# Nanobody mutations against a homeodomain-like domain from Alteromonadales

Target sequence: MEKLQTTDSRCLARRENNAQKRIRLLALAHFSEGHNRSEISNILKVSRTSINKWVSDFLERGLVGLEHKTSLVDLPP

Starting nanobody, numbered sequentially along the chain: QVQLVESGGRLVQTGGSLRLSCAASGDGVSTMILGWFRQAPGKEREFVAAINKNGDDTYYADSVAGRFTISRDNAKNTVALQMNSLKPEDTAIYYCAATPPSAFSRSDYYWGQGTQVTVSS

Predicted starting complex, target first:
């Protein structure tokens, strides 16, 4: 059986230049280590609401769920 | 090797309650997030609930929040889903899932074979 080949979220975070994506990967690293959302919020100084969303996205789709919500049209803000 | 076996699915009436159970076994399962997904006919498998490895944090889909409760017993490596106030739209095959900490996509999750829940009007 093929062993599960996954990328460590902490390693991905260290290589990520986008600060917003980096913090999301760090949140998942702490989550994978067993920290609850309150602990992650305190460690990273981000809201519990953000942690809830990022972890829920991961739970629903895996690490691919942290990709920017894709629009087929890149519109300026 | 992780194996997941669901039980408890059956026919219930609208407004009723049902408890699903999942026995998890295999190396590393105690370090994984355990959860439940469901798939209704003609729809994609959707997330229902998850519980972290320590059992002290839970996550729910909006459609079930306040009605469903997930719990786990790490001594027995089981996860349960208590479903209250059931609606016909809860009708689905319910799958137990174990998520390795660094899973890239849902294809990396371990899945049970599923248990059918049917909620009649």
């Amino acid at each position: 059986m093929e062993k599960l080949q996954t990328t460590d979220s902490r390693c991905l975070a260290r290589r990520e230049n986008n600060a917003q994506k980096r913090i999301r990967l760090l949140a998942l690293a702490h989550f994978s280590e067993g920290h609850n959302r309150s602990e992650i919020s305190n460690i990273l100084k981000v809201s519990r609401t953000s942690i809830n969303k990022w972890v829920s996205d991961f739970l629903e789709r895996g690490l691919v769920g942290l990709e920017h919500k894709t629009s087929l049209v890149d519109l300026p803000p | 090797q992780v194996q997941l076996v669901e039980s408890g699915g059956r026919l219930v009436q609208t407004g009723g309650s049902l408890r699903l159970s999942c026995a998890a076994s295999g190396d590393g399962v105690s370090t994984m997030i355990l959860g439940w997904f469901r798939q209704a006919p003609g729809k994609e498998r959707e997330f229902v609930a998850a519980i972290n490895k320590n059992g002290d944090d839970t996550y729910y889909a909006d459609s079930v929040a306040g009605r469903f409760t997930i719990s786990r017993d790490n001594a027995k490596n089981t996860v349960a889903l208590q479903m209250n106030s059931l609606k016909p739209e809860d009708t689905a095959i319910y799958y137990c899932a174990a998520t390795p900490p660094s899973a890239f996509s849902r294809s990396d999750y371990y899945w049970g074979q599923g248990t059918q829940v049917t909620v009649s009007s």

Every structure and binding outcome here is a computational prediction, not a measurement.

## Trial 1

Characterise the binding outcome of Ile33Val, Tyr59Arg, Ala103Leu and Phe104Val together.

Result: Greatly impaired predicted binding. In the incumbent, the starting design, CDR1 Ile33 and CDR2 Tyr59 pack against target Phe31 and Leu59, while CDR3 residues 103 and 104 form backbone hydrogen bonds with target Leu63. The variant has no reliable pose. Arg59 may clash electrostatically with target Arg37, but no mutation is isolated.

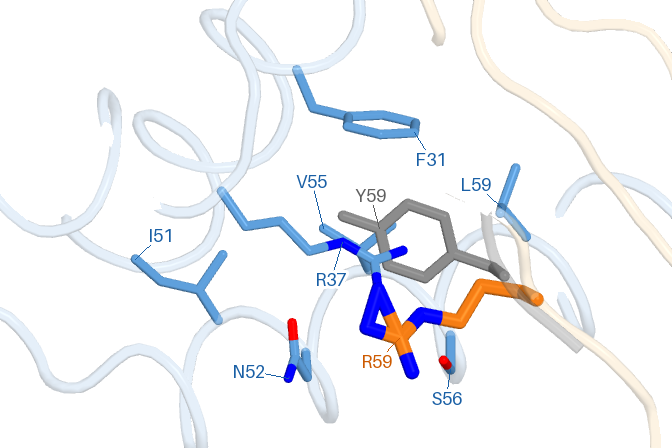
Tyr59Arg near target Phe31, Arg37, Val55 and Leu59, with the old side chain gray, the new one orange and target residues blue. The close-ups each come from a single predicted structure, whose polar contacts are dashed; the text counts only contacts that most of the models share.

## Trial 2

Is Ile33Lys neutral for binding?

Result: No, it is predicted to be detrimental. Isoleucine covers target Phe31 and Leu59, whereas lysine yields no trustworthy complex. These hydrophobic side chains probably offer nothing to offset a buried charge.

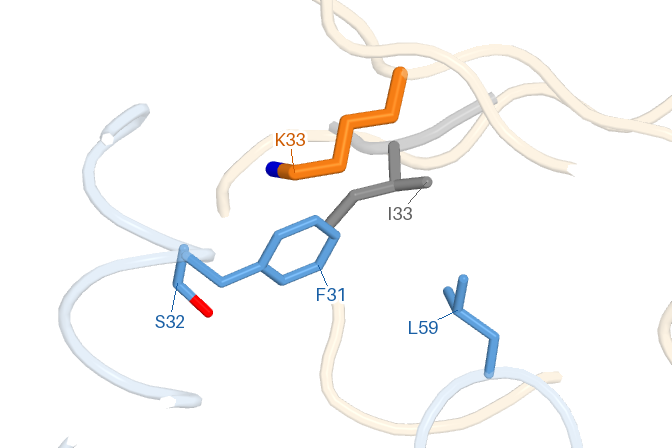
Ile33Lys beside target Phe31, Ser32 and Leu59.

## Trial 3

Evaluate Tyr109Phe: better binder, worse binder, or equivalent?

Result: About equivalent in prediction; the incumbent stays. CDR3 Tyr109 hydrogen-bonds to the target backbone at Phe58, Leu59 and Gly62, and rests against Gly62. Phenylalanine lacks the hydroxyl and only grazes Phe58 and Leu59, so those bonds appear dispensable here.

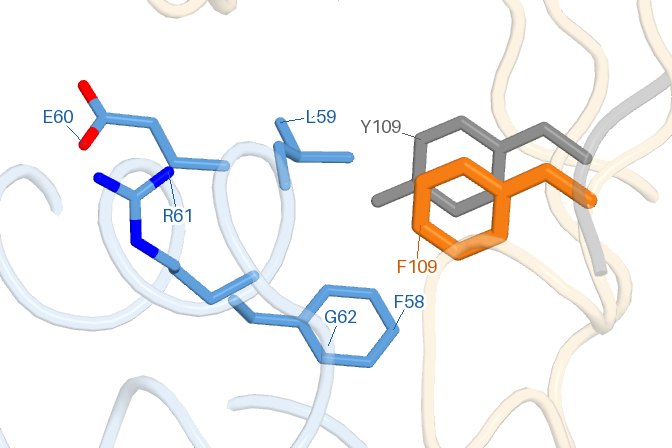
Tyr109Phe beside target Phe58, Leu59 and Gly62.

## Trial 4

Characterise the binding outcome of Asp57Ser with Ser105Gly.

Result: Impaired predicted binding. CDR2 Asp57 forms a salt bridge with target Arg37 and hydrogen-bonds to its backbone, while CDR3 Ser105 merely skims target residues 61–64. No dependable pose remains. Losing the charge pair is a plausible cause, though glycine could also loosen CDR3.

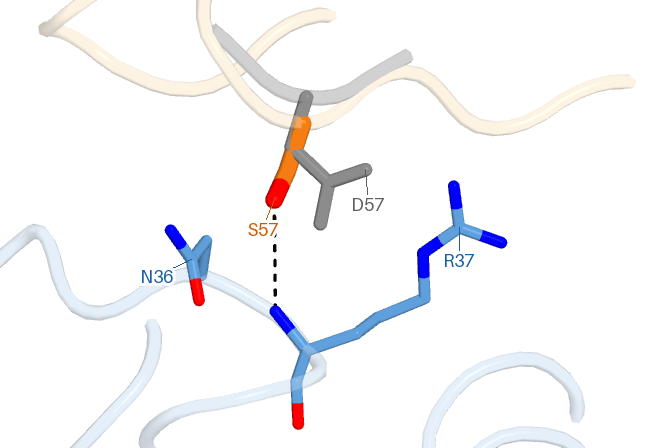
Asp57Ser beside target Asn36 and Arg37.

## Trial 5

Is Ser102Asn with Phe104Tyr a neutral change?

Result: No, it is predicted to be beneficial, and the pair enters the incumbent. In CDR3, Asn102 turns a marginal contact into a hydrogen bond with the backbone of target Thr7. Tyr104 retains phenylalanine's backbone bonds to target Leu63 and Val64 and its packing on Val64. Binder Pro101 loosens from target Ser32. This trial cannot apportion the credit.

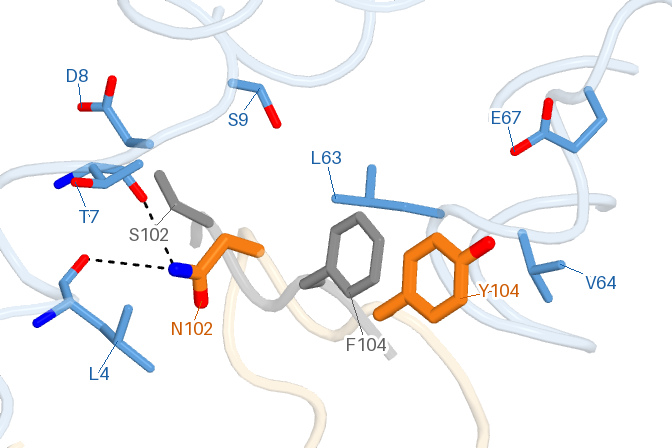
Phe104Tyr and Ser102Asn near target Thr7, Leu63, Val64 and Glu67.

## Trial 6

Evaluate Ala50Val with Tyr109Leu: better binder, worse binder, or equivalent?

Result: A much worse predicted binder. CDR2 Ala50 lies against target Leu59, and binder Tyr109 against target Gly62; the variant cannot be placed with confidence. Valine may crowd the first site, or leucine may be a poor substitute for a flat ring at the second.

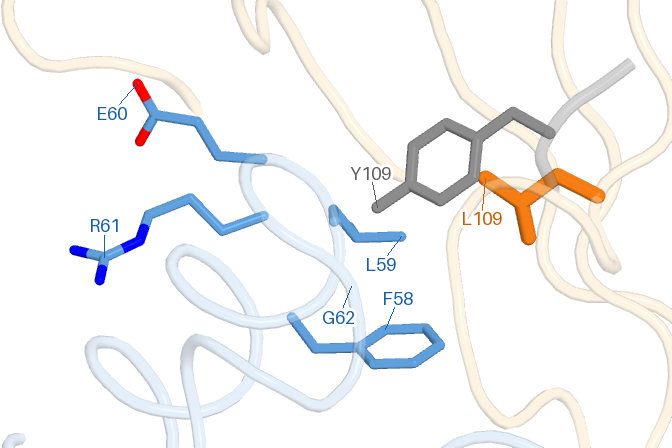
Tyr109Leu beside target Phe58, Leu59 and Gly62.

## Trial 7

Characterise the binding outcome of Arg106Leu.

Result: Improved predicted binding; Leu106 joins the incumbent. This CDR3 position trades a hydrogen bond to the backbone of target Glu60 for packing against target Arg61. Leucine probably suits the hydrocarbon stem of Arg61 without placing another positive charge nearby. Binder Asn52 also gains a hydrogen bond to the backbone of target Gly34.

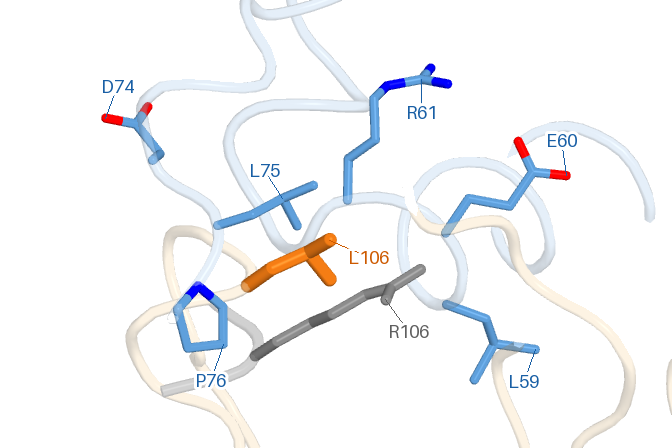
Arg106Leu near target Leu59, Glu60 and Arg61.

## Trial 8

Is the combination of Lys53Ala, Asp56Glu, Pro101Trp and Ser107Gly neutral?

Result: No, it is predicted to be highly detrimental. CDR2 Lys53 packs against target Glu33 and Gly34, while binder Asp56, Pro101 and Ser107 make little or no contact. The variant finds no convincing pose. Lost lysine packing or tryptophan's bulk could be responsible.

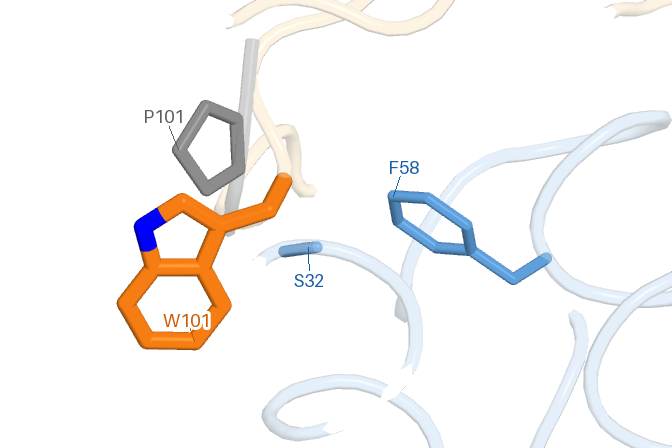
Pro101Trp, overlaid on the earlier design's pose, near target Ser32 and Phe58.

## Trial 9

Evaluate Tyr109Met: better binder, worse binder, or equivalent?

Result: A much worse predicted binder. Tyrosine's contacts with target Phe58, Leu59 and Gly62 give way to an uncertain pose. Since phenylalanine is tolerated in trial 3, the rigid aromatic ring probably matters more than the hydroxyl.

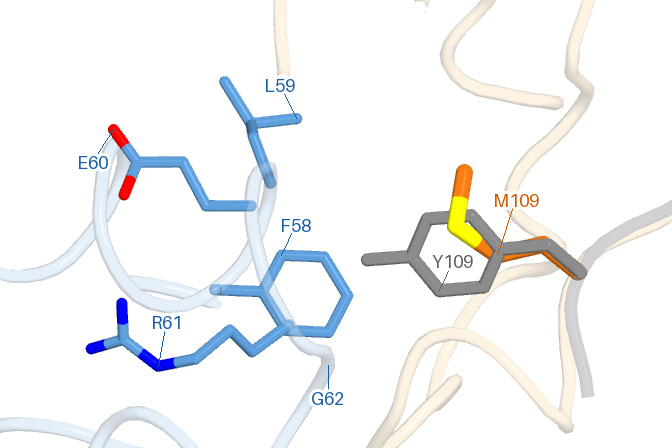
Tyr109Met, overlaid on the earlier design's pose, near target Phe58, Leu59 and Gly62.

## Trial 10

Characterise the binding outcome of Asn52Leu, Asn102Arg, Tyr104Phe and Leu106Arg together.

Result: Greatly impaired predicted binding. The pose shifts: binder Leu52 cannot make asparagine's hydrogen bond to target Gly34, residue 104 leaves target Leu63 and Val64 for Phe58, and residue 106 leaves target Arg61. Binder Ile33 and Ala50 lose target Leu59. Arg102 gains a salt bridge with target Glu33, apparently too little compensation.

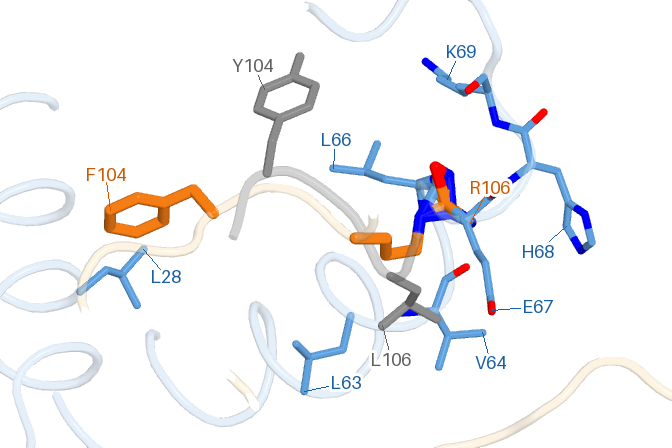
Tyr104Phe and Leu106Arg, with the old binder overlaid on the new pose, near target Leu63, Val64 and Glu67.

## Trial 11

Is Thr99Ile neutral for binding?

Result: No, it is predicted to be beneficial, and Ile99 is carried forward. Both residues pack from CDR3 against target Phe58. Isoleucine keeps threonine's branched shape but replaces the hydroxyl with hydrocarbon, probably a better match for the aromatic ring.

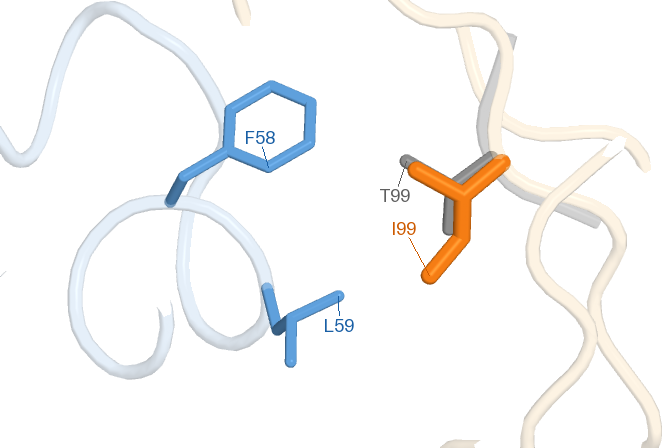
Thr99Ile beside target Phe58 and Leu59.

## Trial 12

Evaluate Tyr59Phe: better binder, worse binder, or equivalent?

Result: A worse predicted binder. The ring still meets target Phe31, Arg37, Val55 and Leu59, but no longer target Asn52. Separately, the binder's own Asn52 loses its hydrogen bond to target Gly34. The hydroxyl may help seat CDR2 by reaching the polar edge of this patch.

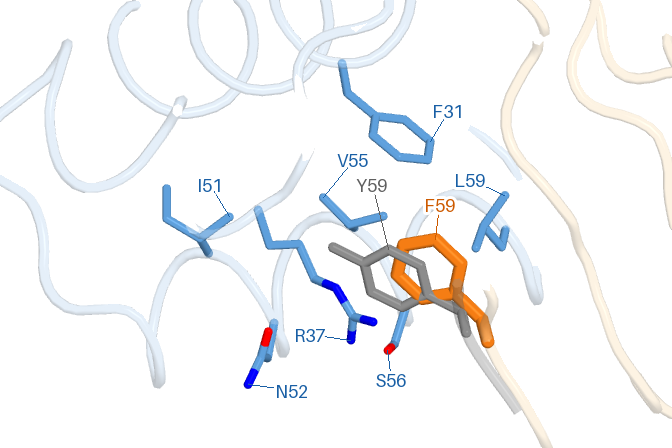
Tyr59Phe among target Phe31, Arg37, Asn52, Val55 and Leu59.

## Trial 13

Characterise the binding outcome of Tyr104Phe with Leu106Arg.

Result: Impaired predicted binding. Phe104 keeps the backbone bonds but loses packing on target Leu63 and Glu67, along with the hydrogen bond that tyrosine makes to Glu67 in this model. Arg106 packs on target Arg61 and regains its bond to the Glu60 backbone. Either reversion could contribute, and trial 7 already favours leucine.

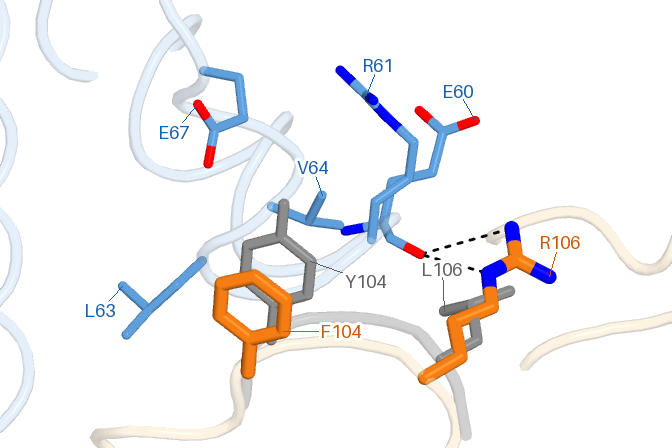
Tyr104Phe and Leu106Arg, with the old binder overlaid on the new pose, near target Glu60, Arg61, Val64 and Glu67.

## Trial 14

Is Pro101Phe neutral for binding?

Result: No, it is predicted to be highly detrimental. Proline only brushes target Ser32 and Phe58, whereas phenylalanine packs against target Leu28, Ala29 and Ser32. Meanwhile, binder Tyr59 loses target Phe31, Asn52 and Val55 and picks up Ser56. The added bulk seems to win local contact at the expense of the central patch.

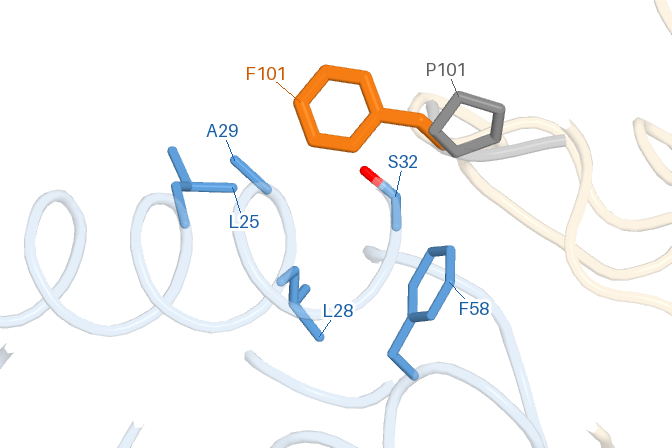
Pro101Phe near target Leu28, Ala29, Ser32 and Phe58.

## Trial 15

Evaluate Met32Tyr, Ile33Thr, Pro101Ala and Ser107Asp together: better binder, worse binder, or equivalent?

Result: A better predicted binder; all four enter the incumbent. Thr33 keeps target Phe31 but gives up target Leu59, and Ala101 touches the target as lightly as proline does. Binder positions 32 and 107 have no consistent contact before or after. The contacts do not explain the gain, and no mutation can be singled out.

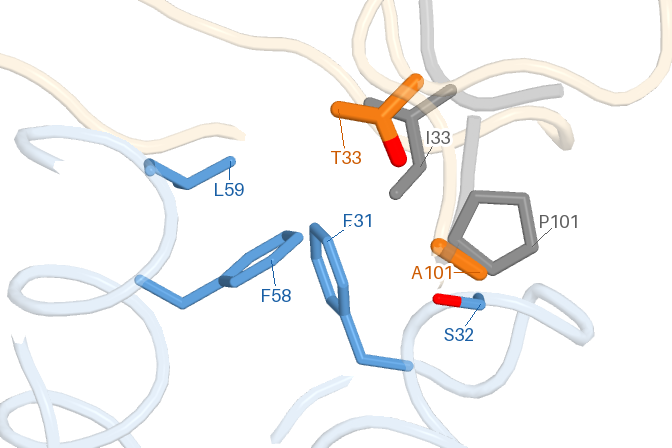
Ile33Thr and Pro101Ala near target Phe31, Ser32, Phe58 and Leu59.

## Trial 16

Characterise the binding outcome of Tyr104Phe alone.

Result: Impaired predicted binding. Both residues bond through their backbone to target Leu63 and Val64 and pack on Val64, so these contacts leave the loss unexplained. The hydroxyl evidently helps, perhaps through the bond to target Glu67 seen in trial 13, although that bond is absent here.

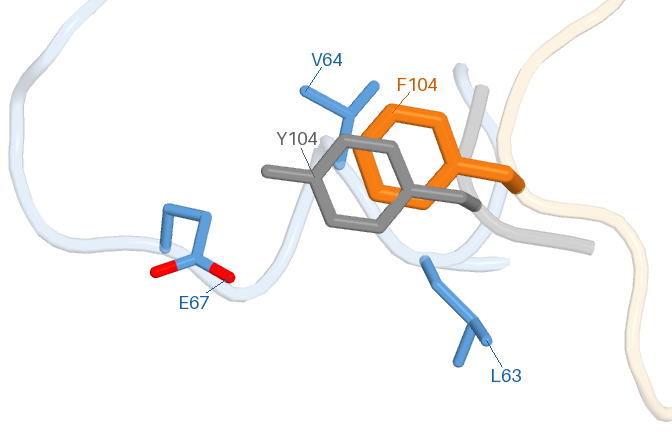
Tyr104Phe beside target Leu63, Val64 and Glu67.

## Trial 17

Is Ser105Gln with Tyr109Phe a neutral change?

Result: No, it is predicted to be highly detrimental. The pose moves, leaving Gln105 grazing target Leu63 and Phe109 against target Phe58 without tyrosine's hydrogen bonds. Binder Asp56 gains a bond to target Asn36, but binder Ala50, Asn52 and Lys53 lose packing. Given trial 3, glutamine is suspect, though the hydroxyl may matter more in this incumbent.

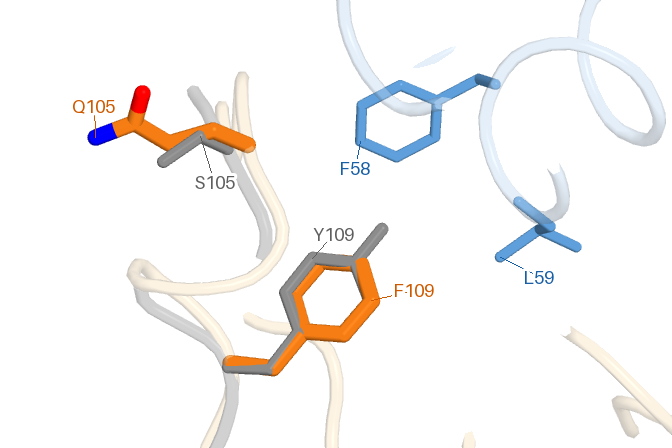
Tyr109Phe and Ser105Gln, with the old binder overlaid on the new pose, near target Phe58 and Leu59.

## Trial 18

Evaluate Asp57Asn: better binder, worse binder, or equivalent?

Result: A much worse predicted binder. Asparagine still touches target Asn36 but loses the salt bridge, backbone hydrogen bond and packing with target Arg37. Binder Thr33 and Lys53 also slip off target Phe31 and Gly34, respectively. Because the two side chains are so similar in shape, the negative charge is probably what anchors this region.

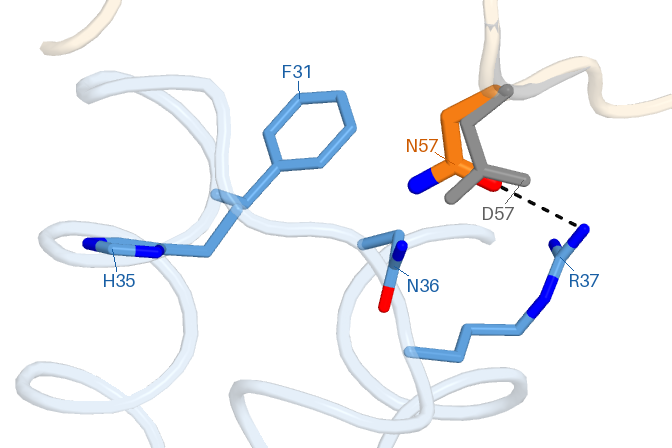
Asp57Asn, with the old binder overlaid on the new pose, near target Phe31, Asn36 and Arg37.

## Trial 19

Characterise the binding outcome of Asp56Pro, Asp57Thr, Tyr104Phe and Tyr109Phe together.

Result: Greatly impaired predicted binding. No credible pose emerges once the charge facing target Arg37 and both tyrosine hydroxyls are removed. Proline may also strain CDR2 at the lightly contacting position 56. The outcome agrees with trials 16 and 18, without isolating a cause.

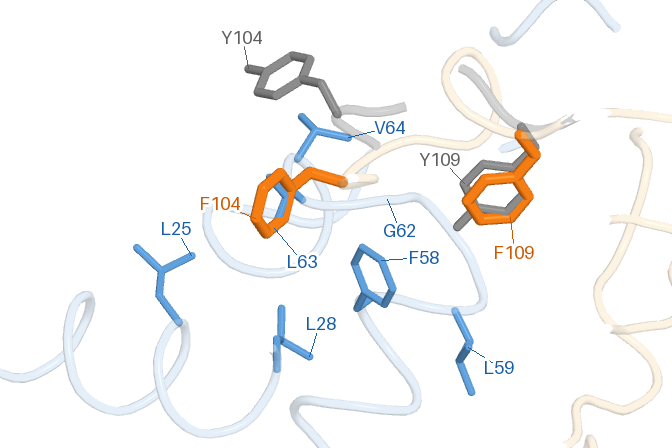
Tyr104Phe and Tyr109Phe, overlaid on the earlier design's pose, near target Phe58, Leu59, Gly62, Leu63 and Val64.

## What the predictions favour

The best design is the incumbent from trial 15, carrying Met32Tyr, Ile33Thr, Thr99Ile, Pro101Ala, Ser102Asn, Phe104Tyr, Arg106Leu and Ser107Asp. It has a confidently modelled interface and is predicted to bind far better than the start.

Final sequence: QVQLVESGGRLVQTGGSLRLSCAASGDGVSTYTLGWFRQAPGKEREFVAAINKNGDDTYYADSVAGRFTISRDNAKNTVALQMNSLKPEDTAIYYCAAIPANAYSLDDYYWGQGTQVTVSS

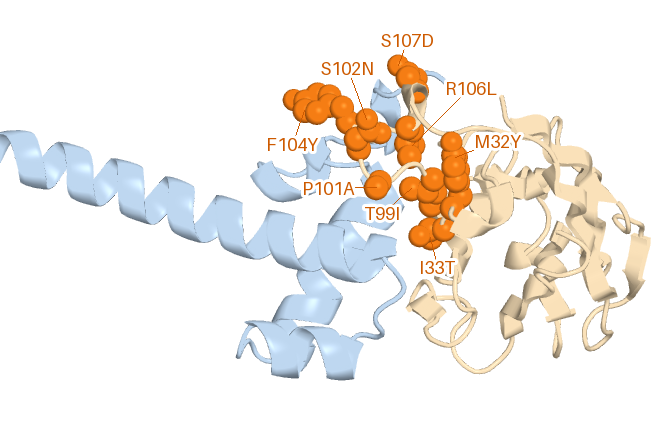
The final complex, with the target pale blue, the binder pale orange and side chains that differ from the start as orange spheres.

The predictions favour covering the target's hydrophobic helical surface around Phe31, Val55, Phe58 and Leu59. On the binder, this means tyrosine at 59, isoleucine at 99 and an uncharged residue at 33, with Ala50 and framework Phe47 resting on target Leu59.

Beside that surface, they favour aspartate at binder position 57 to pair with target Arg37, while binder Asn52 and Asn54 bond to the backbone of target loop residue Gly34. In CDR3, they favour backbone bonds from 103 and 104 to the target's Leu63–Val64 segment, tyrosine at 104, leucine at 106 against target Arg61, and an aromatic ring at 109, most safely tyrosine.

The modelled changes to avoid in the binder are lysine at 33, loss of the charge at 57, loss of the hydroxyl at 59 or 104, a bulky ring at 101 and a flexible, non-aromatic side chain at 109.